# Mutating an antibody Fv against Cgi121

The target is Cgi121, a subunit of the KEOPS complex, from Methanonatronarchaeum.

Target sequence: MNDDAVKKIENSNEVVFKAGVVDIEDINLFLEVLDRHSGDGVVQAVDAGIVAGEEHLRHATLKAINSWKTNPISQSLGMEILLYIVGERQINKALEKAGVAEGSQEIVLVGIGEVGWSSLIEEIGLELDSSLINYNEDKLNKICKTFGIPDRELEAVGKMKTPYLVLERVTLLDTKK

Starting Fv, numbered sequentially along each chain: VH: QVQLQESGPGLVKPSETLSLTCTVSGSSSILANWHWVRQPPGKGLEGLGVINFLDETYYNSALMSRVTISKDNSKSQVSLKMSSLTAADTAVYYCARVGNFGGLLVWGQGTTVTVSS VL: DIQMTQSPSSLSASLGDRVTISCSASQGIDGELNWYQQKPDGTVKLLIYYASRLQSGVPSRFSGSGSGTDYTLTISSLQPEDIATYYCQQSYEFLFTFGGGTKLEIK

Predicted starting complex, target first:
Amino acid sequence: MNDDAVKKIENSNEVVFKAGVVDIEDINLFLEVLDRHSGDGVVQAVDAGIVAGEEHLRHATLKAINSWKTNPISQSLGMEILLYIVGERQINKALEKAGVAEGSQEIVLVGIGEVGWSSLIEEIGLELDSSLINYNEDKLNKICKTFGIPDRELEAVGKMKTPYLVLERVTLLDTKK
Amino acid sequence: QVQLQESGPGLVKPSETLSLTCTVSGSSSILANWHWVRQPPGKGLEGLGVINFLDETYYNSALMSRVTISKDNSKSQVSLKMSSLTAADTAVYYCARVGNFGGLLVWGQGTTVTVSS
Amino acid sequence: DIQMTQSPSSLSASLGDRVTISCSASQGIDGELNWYQQKPDGTVKLLIYYASRLQSGVPSRFSGSGSGTDYTLTISSLQPEDIATYYCQQSYEFLFTFGGGTKLEIK
Repeated sequence: MNDDAVKKIENSNEVVFKAGVVDIEDINLFLEVLDRHSGDGVVQAVDAGIVAGEEHLRHATLKAINSWKTNPISQSLGMEILLYIVGERQINKALEKAGVAEGSQEIVLVGIGEVGWSSLIEEIGLELDSSLINYNEDKLNKICKTFGIPDRELEAVGKMKTPYLVLERVTLLDTKK
Repeated sequence: QVQLQESGPGLVKPSETLSLTCTVSGSSSILANWHWVRQPPGKGLEGLGVINFLDETYYNSALMSRVTISKDNSKSQVSLKMSSLTAADTAVYYCARVGNFGGLLVWGQGTTVTVSS
Repeated sequence: DIQMTQSPSSLSASLGDRVTISCSASQGIDGELNWYQQKPDGTVKLLIYYASRLQSGVPSRFSGSGSGTDYTLTISSLQPEDIATYYCQQSYEFLFTFGGGTKLEIK
């Protein structure tokens, strides 16, 4: 039994989000840099365009941590976080929907544990902008496509309630295991 | 940078128990999954099993009655025990760690084990 | 356990050739397939993860594709340093299983 690892994860105040703009010249090198700065923790990057607010990220990350310690979908906690953020069981589909790409990217970094944030932010040149975590209507089309939200459901709830529909999709991932 | 080093006996007699240790050095994640993989001479890679950060183990079904994987986070070690050895267990034994984004990213150099009388 | 079938078992090709190695799984694995290179000295290196994602430091002439049960590794222009044995491996289950390997030689 690994009580120390479980206790570190259960201290959810160690979950950190950093959002901003970055120029990614080489995806694979970028991911290696994230891994190098993660220490004994985890850092995952997601496309900010599908992030529907801080509650979306926090809810998904806490669900991923719980899944990871009980009945994980994937082989790593970093991938588990991405799966829950997107509400997607299939790893390649989650990467296509929310993975980062080459070029100028708006991203959110999700970290757990003792991440070297200052050195990571400096090395990748992340221009911090926490407003990228927020839901806004500019994200509506991408979010609806990513999370499979049909027009009828959106009309019934209202466009400004889109984050609640995202939270529902995140929650339902547990039923697709 | 994470580095893995296997250690253990190079020569073991049939019917005895193999005991190997993988020592993890550099930055390591206690949230990672650890694998043992072997390669008999002239043959392919064969997964033996995995231990996750919750100490749950999953073993190759052909070998599961003989294989035990354990870890000791305080010593940064992952261990393999295999009982009832035969000549067919002669192989290079590797430990490997799953990367934070997938795949067996970090491999040890491997340790050669010969089972012979 | 998920069985991985890899073909061919050995392959000989000329420098600059396009090389394709096939791998099939005994069940659908949803793209959770990795490729490894083992050099003659025994060193094993991850090339591709999740079927198509290139690991850092791996030359762009390597690529992977596939879905469901069927996957391929392609080397677009064979180089001398590509002499190795190549393995596919599924990560759909916690117990990883490998293909039988493809030994690649240059004519």

All structures and changes in binding described here come from computation, not from measurement.

## CDR-H1 and the light-chain loops

What does heavy-chain N33Q (CDR-H1) + light-chain Y92W (CDR-L3) do?

Result: Predicted affinity decreases sharply. N33 hydrogen-bonds to the backbone of target Q75, while Y92 only grazes target Q75 and R89. The mutant has no reliable pose. Glutamine may be too long for that bond, but either mutation could be responsible.

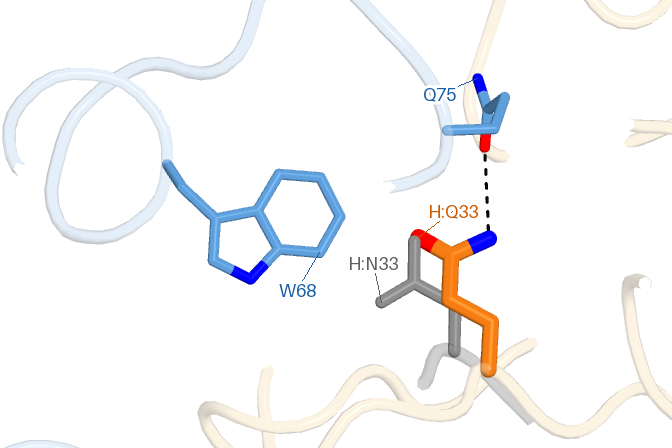
Heavy-chain N33Q beside target W68 and Q75, with the old side chain gray, the new one orange and target residues blue. Here and below, any dashes link polar atoms that lie close in one sampled model; the discussion ignores those that don't recur across predictions.

How does light-chain D30Q (CDR-L1) + R53W (CDR-L2) fare?

Result: There is a large decrease in predicted affinity. In the starting design, D30 brushes target Q90 and N92, and R53 rests against target L95. Losing both charges and adding bulk leaves no credible placement.

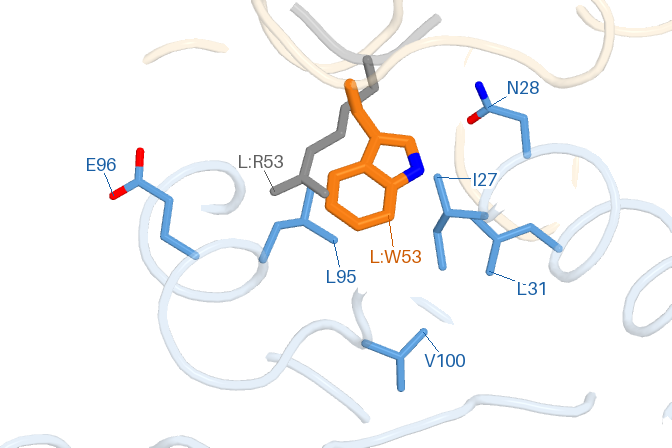
Light-chain R53W near target N28, L31, L95 and E96.

## CDR-H3 and CDR-L2

What follows from heavy-chain G99S (CDR-H3) + light-chain L54T (CDR-L2)?

Result: Predicted affinity is essentially unchanged, so the starting design stays. Serine, like glycine, only skims target S76. Light-chain position 54 bonds to target N28 through its backbone, which threonine does too.

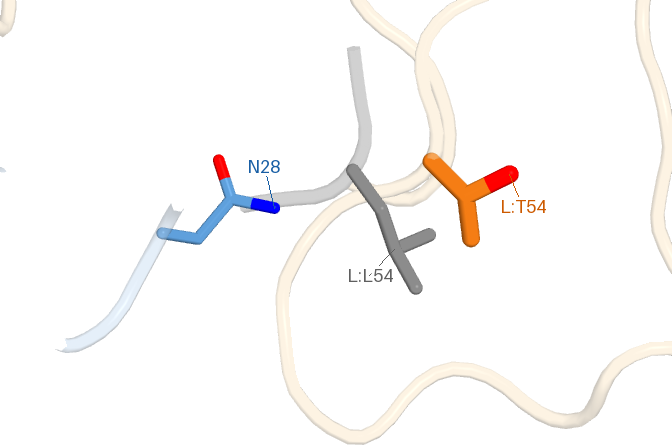
Light-chain L54T beside target N28.

What about heavy-chain V98Q + F101T, both in CDR-H3?

Result: Predicted affinity increases, making this mutant the running best. Valine hardly reaches target Q75, whereas glutamine's longer, polar side chain hydrogen-bonds to it. T101 gives up phenylalanine's packing against target L31, L34 and D35. Elsewhere, light-chain Y49 and S56 gain hydrogen bonds to target N28 and D26, while heavy-chain N100 loses those to D35 and S76. Neither mutation can be credited alone.

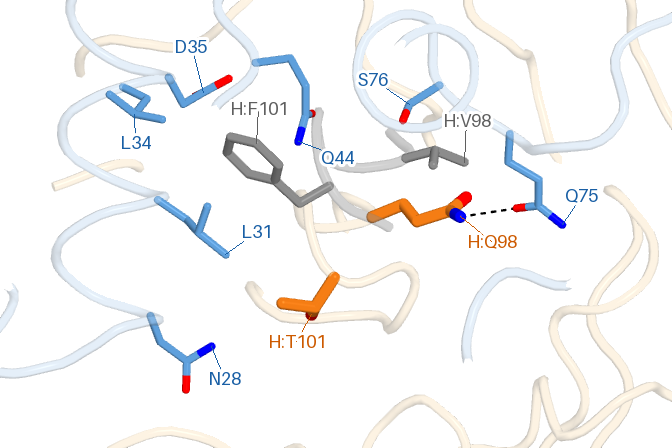
Heavy-chain V98Q + F101T among target L31, L34, D35 and Q75.

## CDR-L1 and CDR-H1

What does light-chain D30S do by itself?

Result: Predicted affinity decreases steeply, and the model cannot settle on a pose. Aspartate's faint contact with target Q90 and N92 does not explain this. Its charge or its effect on loop shape may matter, which would also fit the D30Q mutant.

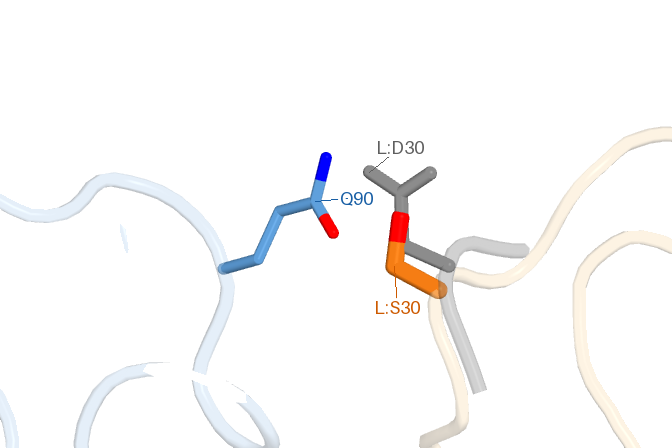
Light-chain D30S beside target Q90.

And heavy-chain S28A, in CDR-H1?

Result: Predicted affinity increases, and S28A joins the running best. Neither side chain touches the target consistently. Heavy-chain D55 gains packing on target M1 and light-chain S56 loses a backbone bond to N28, so the contacts offer no clear explanation.

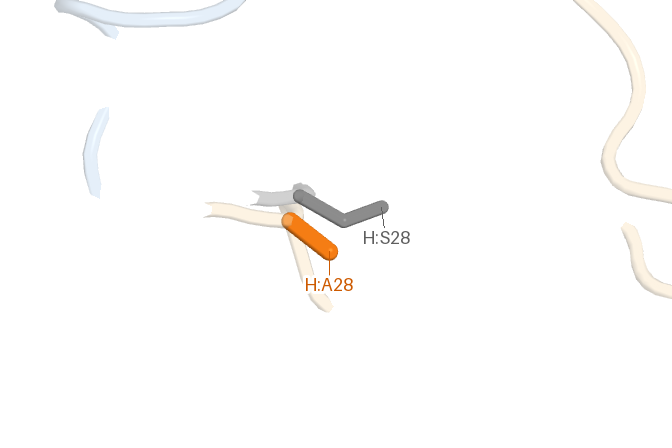
Heavy-chain S28A, with no target residue near enough to draw.

## In and around CDR-L2

What happens with heavy-chain L54F (CDR-H2) + light-chain Y49T (framework)?

Result: The mutant shows a large decrease in predicted affinity and no dependable pose. L54 lies against target W68 and K69, and Y49 both contacts and hydrogen-bonds to target N28. Phenylalanine may crowd the first site, or threonine may fall short of the second.

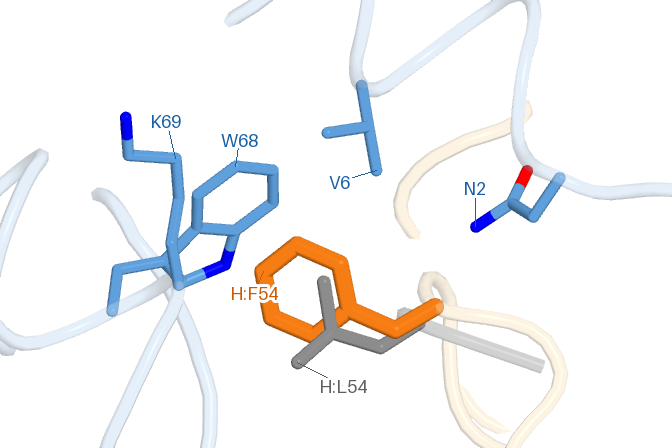
Heavy-chain L54F laid onto the earlier pose, near target V6, W68 and K69.

How does light-chain Y50R, in CDR-L2, compare?

Result: Predicted affinity decreases greatly. Y50 covers target I91 and L95, and its backbone bonds to N92. With arginine, no convincing complex forms, plausibly because a flexible, charged side chain suits this hydrophobic patch poorly.

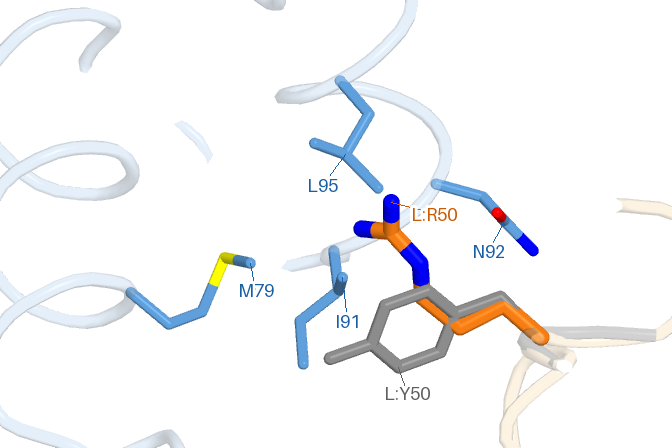
Light-chain Y50R laid onto the earlier pose, near target M79, I91, N92 and L95.

What comes of light-chain S56W (CDR-L2) + F94V (CDR-L3)?

Result: Again predicted affinity decreases sharply, with the placement uncertain. S56 hydrogen-bonds to target D26 and N28, and F94 leans on target P72 and Q75. Tryptophan removes the small hydroxyl and valine the broad ring, and either loss could matter.

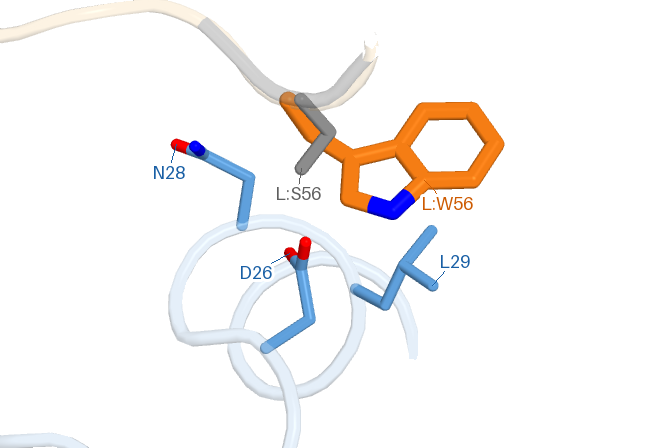
Light-chain S56W laid onto the earlier pose, near target D26, N28 and L29.

What does heavy-chain N100L (CDR-H3) + light-chain S52Y (CDR-L2) do?

Result: An increase in predicted affinity makes this the running best. Leucine nestles against target L31 and D35, which asparagine by now only grazes. Tyrosine spans a gap that serine cannot, contacting target N92 and hydrogen-bonding to E96. Either may help, as may new packing of heavy-chain L105 on target E32, although heavy-chain D55 now sits near the like-charged target D3.

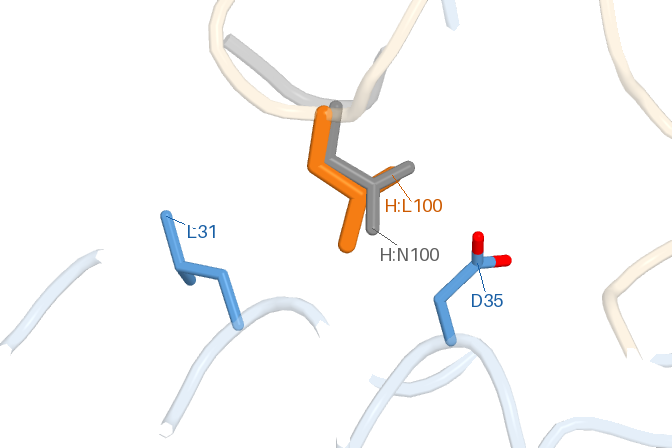
Heavy-chain N100L beside target L31 and D35.

What about light-chain Y50P + F96Y (CDR-L3)?

Result: Predicted affinity decreases heavily, and no trustworthy pose remains. Proline removes the ring that covers target I91 and L95, and it constrains the backbone. F96 has only slight contact with target Q75, but its added hydroxyl may contribute too.

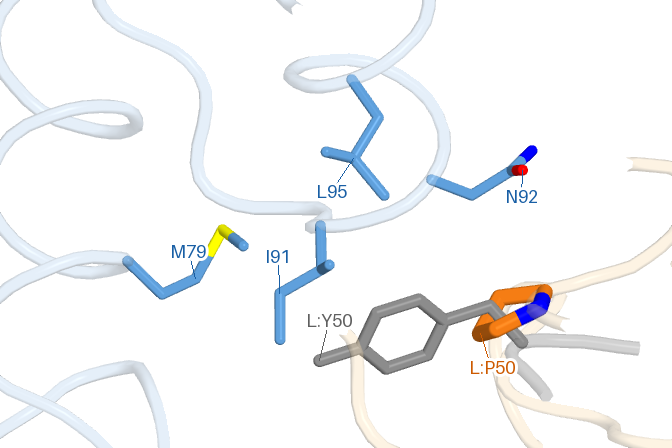
Light-chain Y50P near target M79, I91, N92 and L95.

## The heavy-chain loops and light-chain positions 30 and 50

What does heavy-chain D55G, in CDR-H2, change?

Result: Predicted affinity holds about level, and the running best stays. Glycine removes the negative charge near target D3 and makes no lasting contact. That repulsion probably costs little.

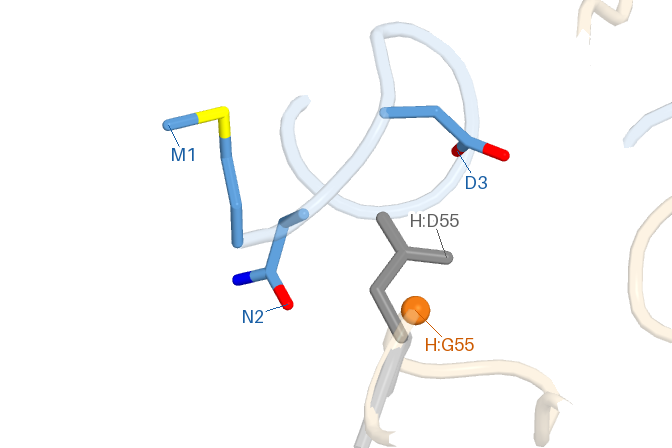
Heavy-chain D55G near target M1, N2 and D3.

How does heavy-chain S27I (CDR-H1) + light-chain Y50V fare?

Result: Predicted affinity decreases. Isoleucine lacks the hydroxyl with which S27 bonds to the backbone of target R36. Valine keeps the backbone bond to target N92 and rests against that residue, but loses tyrosine's packing on I91 and L95. Both losses are plausible causes.

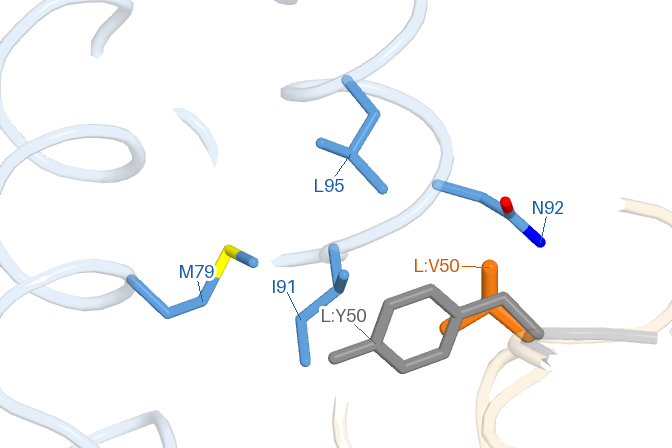
Light-chain Y50V near target M79, I91, N92 and L95.

What follows from heavy-chain T101L, in CDR-H3?

Result: This mutation decreases predicted affinity. Leucine packs against target L31, which threonine only brushes, but heavy-chain S27 loses its bond to target R36 and L105 its contact with E32. Bulk here may nudge the Fv away from other contacts, consistent with the earlier gain when phenylalanine was replaced alongside V98Q.

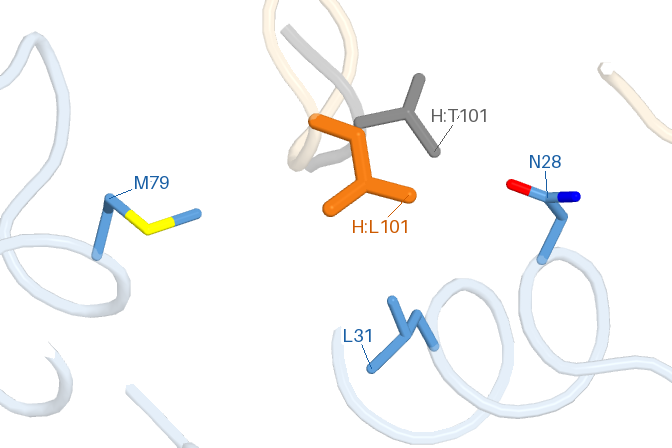
Heavy-chain T101L near target N28, L31 and M79.

What happens when heavy-chain A28I is paired with light-chain Y50R?

Result: The decrease in predicted affinity is large, with no reliable pose. A28 now sits lightly against target D35, R36 and G39. Y50R, which takes the ring off target I91 and L95, had this effect alone, so little can be learned about isoleucine.

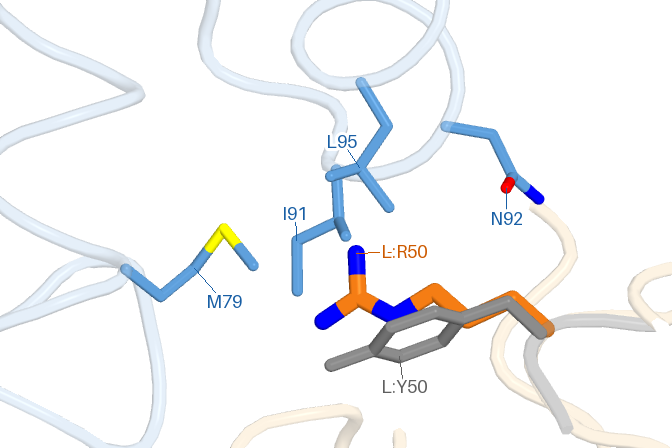
Light-chain Y50R laid onto the earlier pose, near target M79, I91, N92 and L95.

And heavy-chain S29L, in CDR-H1?

Result: Predicted affinity decreases. The backbone of S29 hydrogen-bonds with target D35, whereas L29 has no stable contact. Heavy-chain S27 also loses its bond to target R36, and L54 its packing on W68. The larger side chain probably displaces the loop.

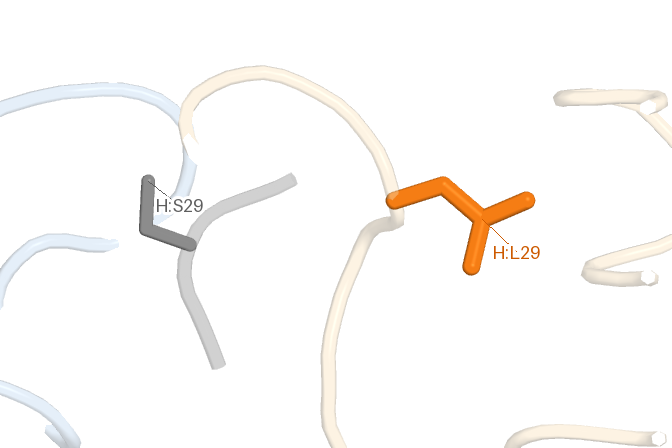
Heavy-chain S29L with the old binder laid onto the new pose and no target residue near enough to draw.

What does heavy-chain Q98S + light-chain D30L do?

Result: Predicted affinity decreases sharply, and the pose moves. Serine loses glutamine's hydrogen bond to target Q75, and leucine loses aspartate's packing on Q90. Heavy-chain contacts with target R36 and E32 also go. Given the D30S result, Q98S need not be the cause.

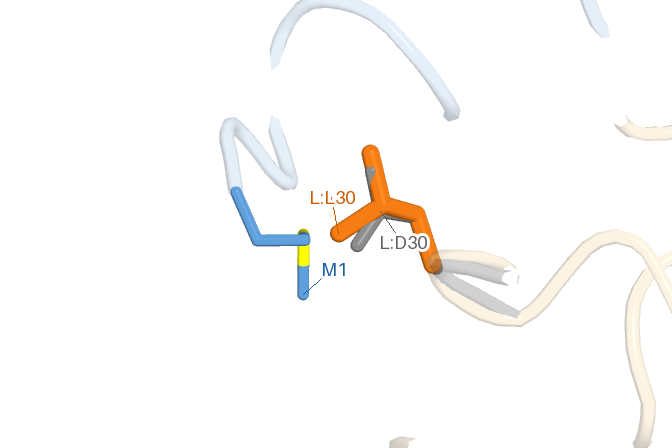
Light-chain D30L with the old binder laid onto the new pose, near target M1.

## What Cgi121 wants from a binder

The best design carries heavy-chain S28A + V98Q + N100L + F101T and light-chain S52Y. Its predicted affinity is far higher than at the start, and its interface is modelled with confidence.

Best design: VH: QVQLQESGPGLVKPSETLSLTCTVSGSASILANWHWVRQPPGKGLEGLGVINFLDETYYNSALMSRVTISKDNSKSQVSLKMSSLTAADTAVYYCARQGLTGGLLVWGQGTTVTVSS VL: DIQMTQSPSSLSASLGDRVTISCSASQGIDGELNWYQQKPDGTVKLLIYYAYRLQSGVPSRFSGSGSGTDYTLTISSLQPEDIATYYCQQSYEFLFTFGGGTKLEIK

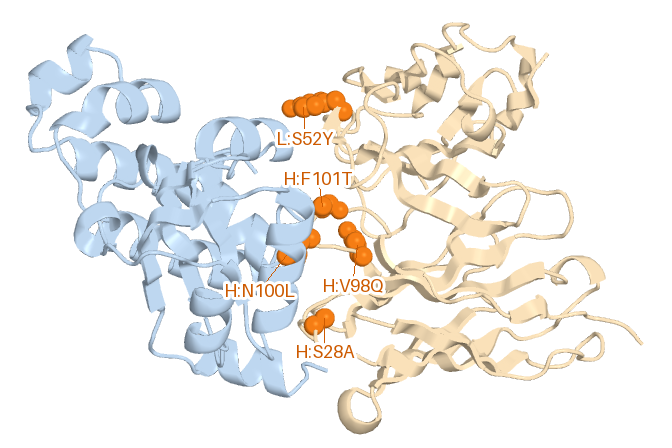
The final complex, with the target pale blue, the binder pale orange and the changed side chains as orange spheres.

At target Q75, the predictions favor hydrogen bonds from heavy-chain N33 and Q98 and the light-chain CDR-L3 backbone, with light-chain F94 packed alongside. Target I91 and L95 appear to want the aromatic ring of light-chain Y50, with Y52 reaching to E96. Target D26 and N28 take polar partners, light-chain S56 and Y49.

Along the target helix from L31 to R36, the favored design offers heavy-chain leucine at 100, threonine at 101 and a salt bridge from R97 to target D35. Small heavy-chain residues at 27 to 29 lie by target D35 and R36. Heavy-chain F53 and L54 cover target W68.

The predictions argue most directly against serine in place of light-chain D30, arginine in place of light-chain Y50, and leucine at heavy-chain 29 or 101. Heavy-chain 55 and 99 and light-chain 54 tolerate the changes tried. Preferences drawn only from paired mutations remain tentative.